# Designing a nanobody against a ParB/Sulfiredoxin domain-containing protein

The target was a ParB/Sulfiredoxin domain-containing protein from Actinomycetes.

Target sequence, possibly one domain of the protein: MADPIWKNDPDEHDFPAAEDYLRLIAAPERAGSLVAALRTRATVTKKAKDILRAAGLPILPTDNPHVADDLRKVRAGKPLSPVLIVHGDLTRGLPAQIADGYHRVCASWYLDENTEIPCRIVGPDAAA

Starting nanobody, numbered sequentially along the chain: QVQLQESGGGLVQAGGSLRLSCAAAGRLFSFLAMGWFRQAPGKEREFVGTMSSNGGTTYYADSVKGRFIISRDNAKNTVYLQMNSLKPEDTAVYYCAADLLFLRGTDEYEYWGQGTQVTVSS

Predicted structure:
Amino acid sequence: MADPIWKNDPDEHDFPAAEDYLRLIAAPERAGSLVAALRTRATVTKKAKDILRAAGLPILPTDNPHVADDLRKVRAGKPLSPVLIVHGDLTRGLPAQIADGYHRVCASWYLDENTEIPCRIVGPDAAA
Amino acid sequence: QVQLQESGGGLVQAGGSLRLSCAAAGRLFSFLAMGWFRQAPGKEREFVGTMSSNGGTTYYADSVKGRFIISRDNAKNTVYLQMNSLKPEDTAVYYCAADLLFLRGTDEYEYWGQGTQVTVSS
């Protein structure tokens, strides 16, 4: 299967999706500030395996409908959106959070655990 | 990055049984859906059956349904094809195939073995 192709920027709907997730683990004002910071952050790359390990998240199976959909996109040469991350804090024991793109990280891992994934990353205390 | 090797082929009389093995090398075997295909001389390659990565779902071609059974042992990185009630029409080279996606009835698998000959005499 070919290497993933990535969009330069997240899809616009990825930001409200990330905020919806972050509101489960942060107050609404905090979640909003994190997403506003993500909207302007430069893209960097991280390995699929490192993202999952930092988040403490398992690999979702390939029969998960969303993982399978992402694998089909890669096979078809369709681009994936960059991933939105709130990094962890080792001092406070906070894991990283994949605010949007968990299935894309899993799909990339199956192709190669070292797949470089474009990400926007902010700290847990970030302000816009 | 996945290499597949079939074994267990040979000559068998009609009505007999034979078990094929497919050994996989690589780290991702337990995440792969596995399929069996066959090709008789002068014919197109034909789907035989497929099994999901966790072994929970199987799908067979009508021509072998009820006679052939796919199984897998993820600890040994091996998939098997148990062939019962063999007919001369089952004579073919049998191929093991693998893919990250569960591909029912299609031959668009990414990884292929070299094949093993099965000959069913009347």

All structures were computer models, and effects on binding were predicted from them rather than measured.

Trial 1. The nanobody received F31N, L101Q and L103E. Its Phe31, in the CDR1 loop, had rested on target Trp109 and Tyr110. In CDR3, Leu101 had lain against the target's helical Ala68, Leu71 and Arg72, while Leu103 grazed Arg75. Predicted binding was greatly reduced, and the starting design remained the current lead. No reliable binding arrangement emerged, perhaps because polar side chains covered the target's nonpolar surfaces poorly.

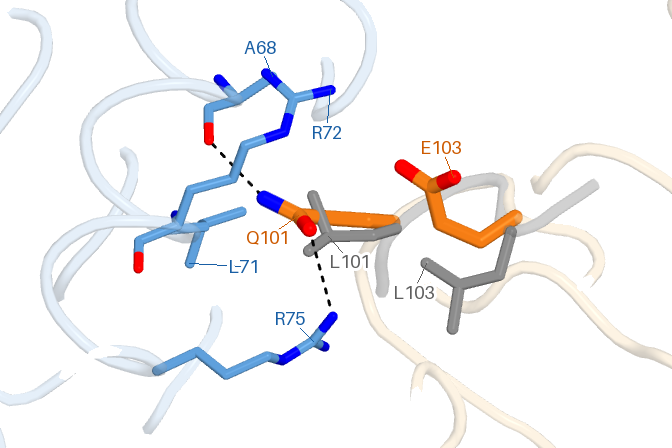
Binder changes L101Q and L103E near target Ala68, Leu71, Arg72 and Arg75, with old side chains gray, new ones orange and target residues blue. In every panel, a dashed line is a polar contact in that particular model; the text counts only contacts that most of the models share.

Trial 2. L100H and E110V altered CDR3, where Leu100 had touched target Leu71 and Tyr110, and Glu110 had hydrogen-bonded to the backbone of target Met1. The pair came out far behind in the prediction. Its placement was uncertain, but histidine is more polar than leucine and valine's side chain cannot hydrogen-bond, so either change could have hurt.

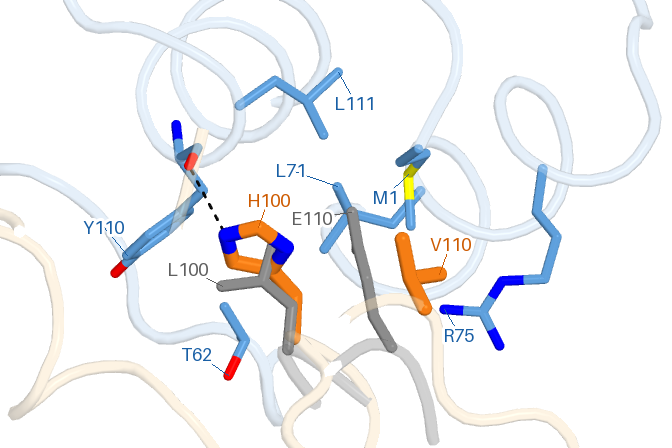
L100H and E110V with target Met1, Leu71, Arg75 and Tyr110.

Trial 3. L28N, F31D, L100G and L101I replaced binder Leu28, which had brushed target Tyr110, and the nonpolar residues covering target Leu71, Trp109 and Tyr110. Predicted binding fell sharply. No trustworthy interface was modelled, plausibly because glycine and the polar replacements removed too much hydrophobic surface.

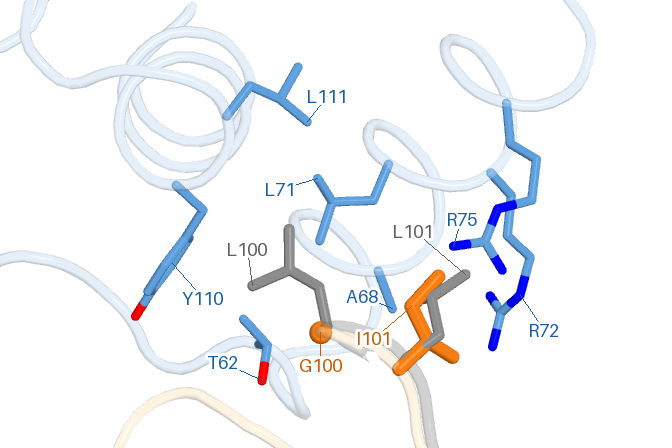
L101I and L100G, overlaid on the earlier pose, near target Ala68, Leu71 and Tyr110.

Trial 4. D99S and E110D changed two CDR3 acids: Asp99 had formed a salt bridge with target Arg75, and Glu110 had contacted target Met1. This variant came out ahead in the prediction and became the current lead. Ser99 hydrogen-bonded to Arg75, while the shorter Asp110 left Met1 and took over the salt bridge. In CDR1, Arg27 gained a salt bridge with target Glu113, Leu28 settled against target Tyr110, and Phe31 exchanged target Trp109 for Pro61. The benefit may have come from this wider adjustment, achieved with Arg75 still paired.

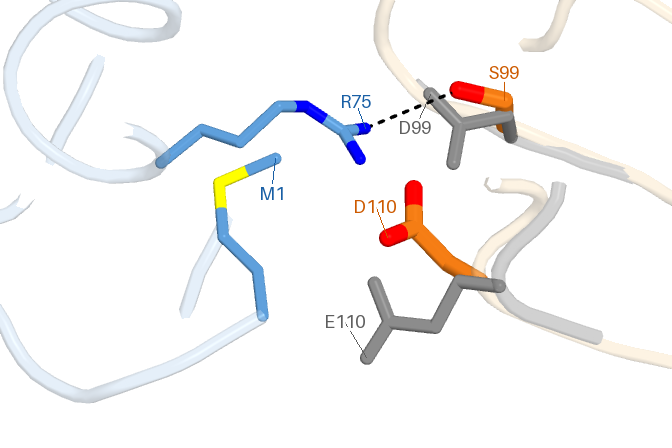
E110D and D99S beside target Met1 and Arg75.

Trial 5. F31R and L101I came next. Binder Phe31 had lain on target Pro61 and Tyr110, its backbone hydrogen-bonding to Thr62, and binder Leu101 had spanned target Ala68, Leu71, Arg72 and Arg75. Predicted binding dropped far below that of the current lead, and the nanobody could not be placed reliably. Arginine may have put charge on a largely nonpolar patch, or isoleucine, which branches nearer the backbone than leucine, may have fitted the helix poorly.

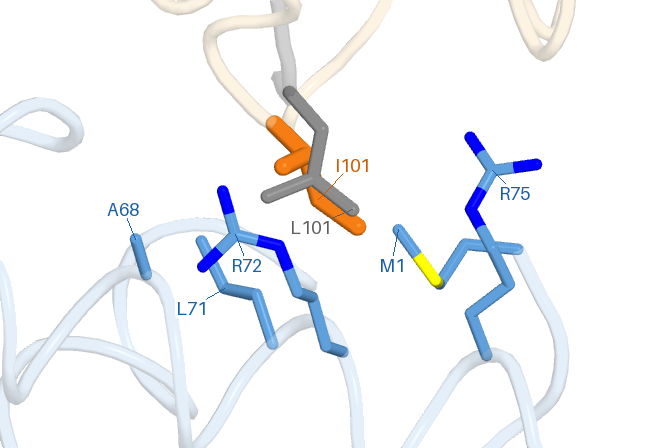
L101I with target Ala68, Leu71, Arg72 and Arg75.

Trial 6. F31Y added a hydroxyl to the binder ring beside target Pro61 and Tyr110, and D110R reversed the charge paired with target Arg75. The prediction put this variant well behind, with no dependable contacts. Repulsion between the arginines was a likely cause, though the tyrosine's effect could not be separated.

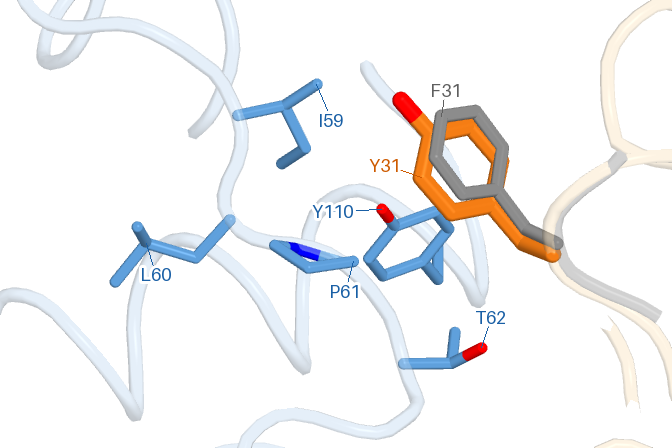
F31Y, overlaid on the earlier pose, near target Pro61, Thr62 and Tyr110.

Trial 7. R27W, L101I, L103I and D110R were combined. Binder Arg27 and Asp110 had paired with target Glu113 and Arg75 respectively, Leu101 had covered the target helix, and Leu103 had skimmed Arg75. Predicted binding was much reduced. The complex was left uncertain, possibly because neither salt bridge could form.

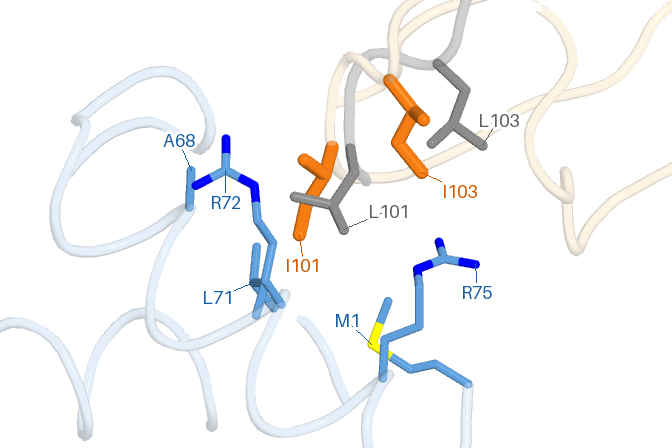
L101I and L103I, overlaid on the earlier pose, beside target Leu71, Arg72 and Arg75.

Trial 8. R27I and D110G replaced the same charged binder residues, while S53R enlarged a CDR2 serine that had lightly touched target Thr62 and Asp63. The result lay far behind in the prediction and had no convincing pose. Losing the partners of target Glu113 and Arg75 may have outweighed any attraction between the new arginine and Asp63.

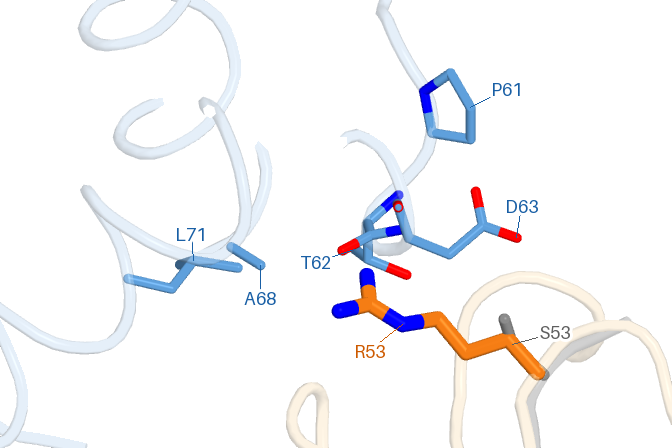
S53R, overlaid on the earlier pose, near target Pro61, Thr62 and Asp63.

Trial 9. F31V, L100M and L101F reshaped the binder's nonpolar contacts around target Pro61, Leu71 and Tyr110, and N54H replaced a CDR2 asparagine hydrogen-bonded to target Asp63. A large reduction in predicted binding followed, without a reliable interface. The first three positions stayed hydrophobic, so shape may have mattered, although replacing Asn54 could also explain the loss.

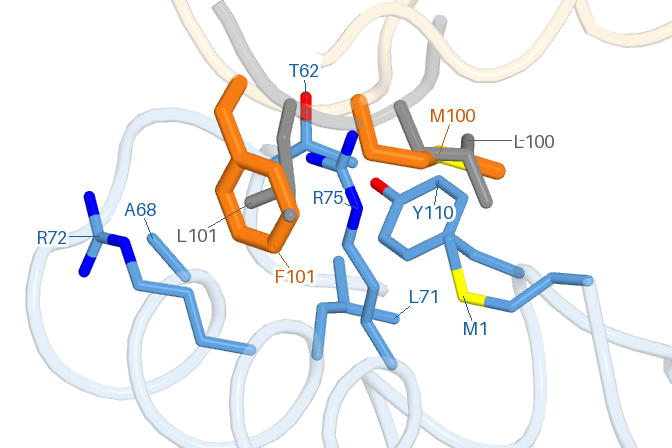
L101F and L100M with target Ala68, Leu71, Arg72 and Tyr110.

Trial 10. The changes were F31R, S99D, L100R and L101I. Binder Ser99 had hydrogen-bonded to target Arg75, while the other three residues had covered the surface around target Pro61, Leu71 and Tyr110. This design came out far behind in the prediction. Its contacts could not be trusted, but it contained both changes from trial 5 and added another charge at a nonpolar contact.

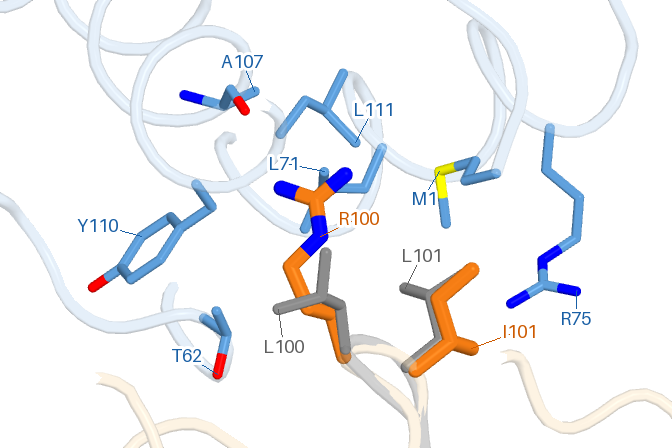
L101I and L100R, overlaid on the earlier pose, near target Leu71, Arg75 and Tyr110.

Trial 11. F31R, L100R and L101I again replaced the binder residues over target Pro61, Leu71 and Tyr110, this time with Ser99 kept. Predicted binding was greatly reduced, and the pose remained doubtful. S99D was therefore not needed for such a loss, which pointed to disrupted nonpolar packing.

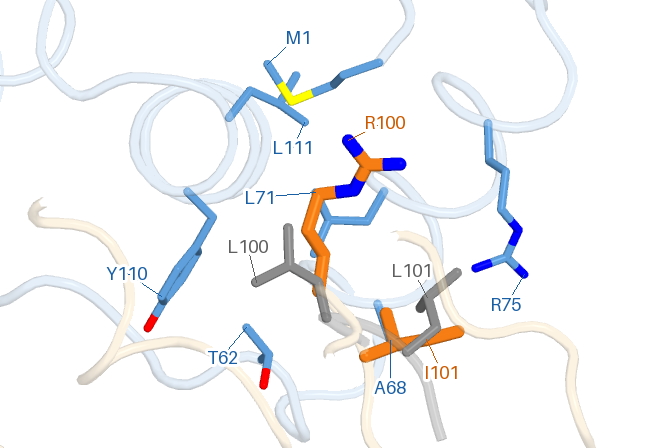
L101I and L100R beside target Ala68, Leu71, Tyr110 and Leu111.

Trial 12. F31Q, S53Q, G56A and L103P spanned all three binding loops. Phe31 had rested on target Pro61 and Tyr110, Ser53 had grazed target Thr62 and Asp63, Leu103 had brushed target Arg75, and Gly56 had lacked a consistent contact. Predicted binding improved, making this the current lead. Gln31 kept the packing and backbone hydrogen bond of Phe31, and also lay against Thr62 and hydrogen-bonded to its backbone. Gln53 hydrogen-bonded to Thr62 too, while Ala56 and Pro103 made no lasting contact. Binder Arg27 reached target Trp109, and binder Arg104 approached the like-charged target Arg72. The bonds around Thr62 plausibly drove the gain, although no change was isolated.

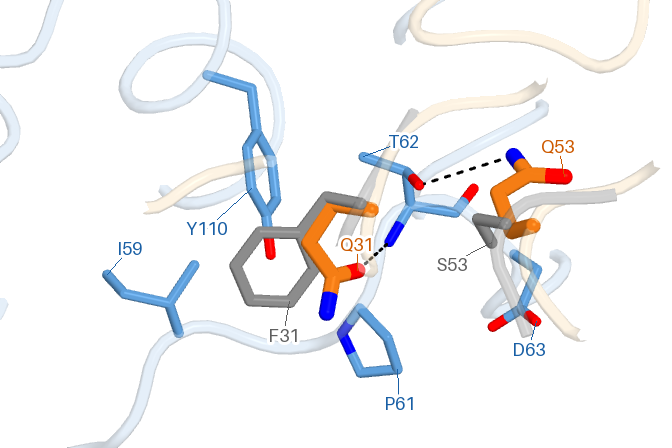
F31Q and S53Q with target Pro61, Thr62, Asp63 and Tyr110.

Trial 13. Q31N and Q53S shortened the binder's partners for target Thr62, S99D replaced a serine now only grazing target Arg75, and L100R replaced the leucine on target Leu71 and Tyr110. In the prediction, the variant fell far behind the current lead and found no dependable position. The shorter side chains may have missed Thr62, or arginine may have spoiled the nonpolar contact.

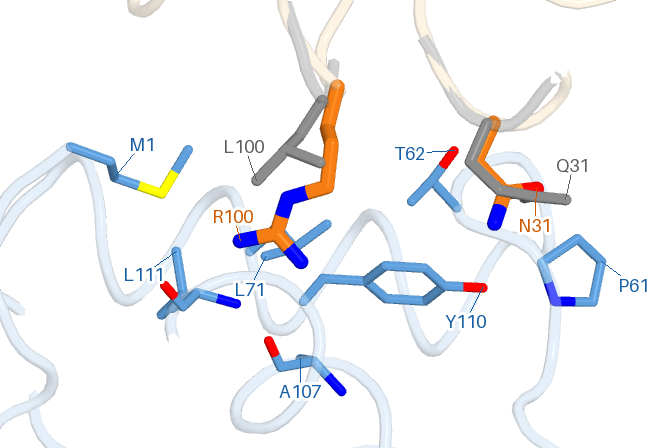
L100R and Q31N, overlaid on the earlier pose, near target Thr62, Leu71 and Tyr110.

Trial 14. R27K and Q53K introduced lysines. Binder Arg27 had touched target Trp109 and paired with Glu113, and binder Gln53 had hydrogen-bonded to target Thr62. Predicted binding was sharply reduced. Lys53 kept that hydrogen bond and added packing and a salt bridge with target Asp63, while binder Gln31 traded packing on Thr62 for a hydrogen bond. Lys27, however, held no stable contact. Its detachment probably outweighed the gains, suggesting that arginine's reach and flat end group mattered beyond charge.

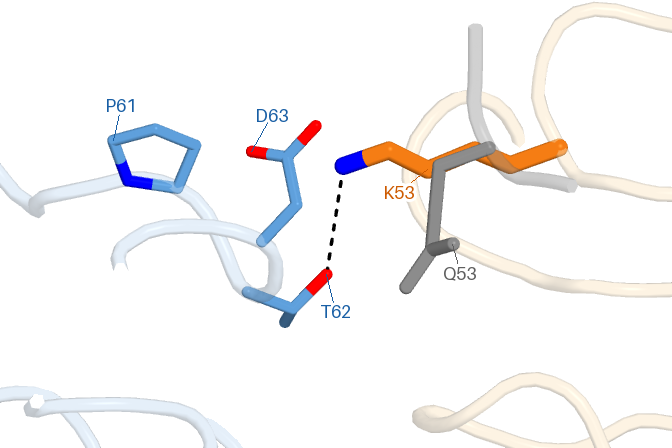
Q53K beside target Pro61, Thr62 and Asp63.

Trial 15. L28I, S99D and T106G were made together. Binder Leu28 had lain against target Trp109 and Tyr110, binder Ser99 had skimmed target Arg75, and Thr106 in CDR3 had lacked a regular contact. The variant came out ahead in the prediction and became the current lead. Ile28 kept both aromatic contacts, Asp99 restored its salt bridge with Arg75, and Gly106 had no consistent partner. Binder Asp110 gained a hydrogen bond to the backbone of target Met1, and binder Arg104 no longer sat close to target Arg72. Better charge matching was a likely reason, though any of the changes could have contributed.

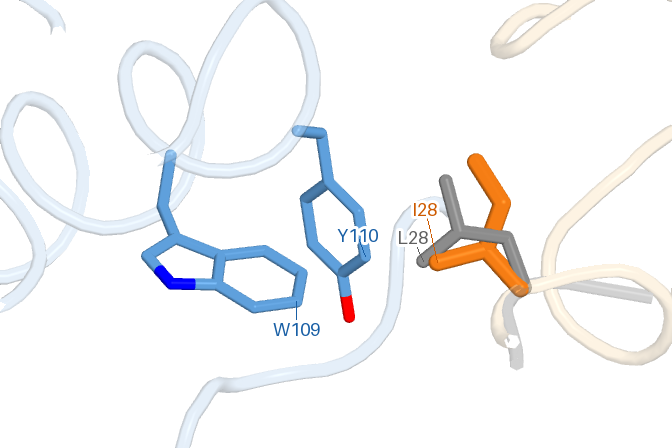
L28I with target Trp109 and Tyr110.

The design from trial 15 was the best overall, far ahead of the start in predicted binding and with a confidently modelled interface. It carried L28I, F31Q, S53Q, G56A, L103P, T106G and E110D, with position 99 back to aspartate.

Final sequence: QVQLQESGGGLVQAGGSLRLSCAAAGRIFSQLAMGWFRQAPGKEREFVGTMSQNGATTYYADSVKGRFIISRDNAKNTVYLQMNSLKPEDTAVYYCAADLLFPRGGDEYDYWGQGTQVTVSS

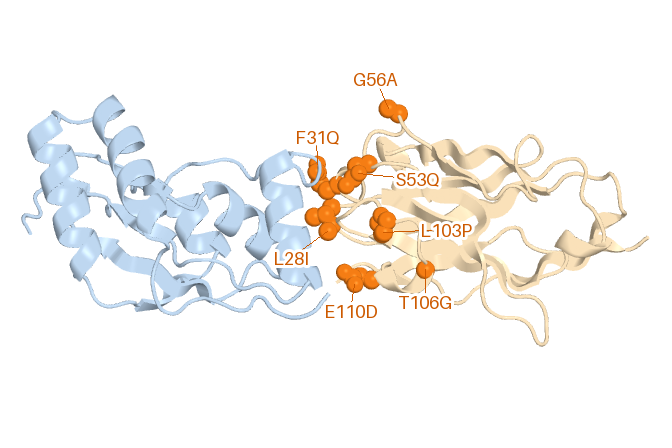
The final complex, with the target pale blue, the binder pale orange and side chains that differ from the start as orange spheres.

For this target, the predictions favored a nonpolar core bordered by well-matched polar groups. Binder Leu100 and Leu101 covered the helix around target Leu71, with Leu100 also reaching target Tyr110, and binder Ile28 lay on target Trp109 and Tyr110. Around them, the favored binder residues were aspartates at 99 and 110 for target Arg75, arginine at 27 for target Glu113, and glutamines at 31 and 53 for target Thr62.

The predictions disfavored designs that replaced binder Leu100, Leu101 or Arg27, removed the acid at 110, or put a charge at 31. Because every trial combined changes, these preferences for individual positions remained inferences.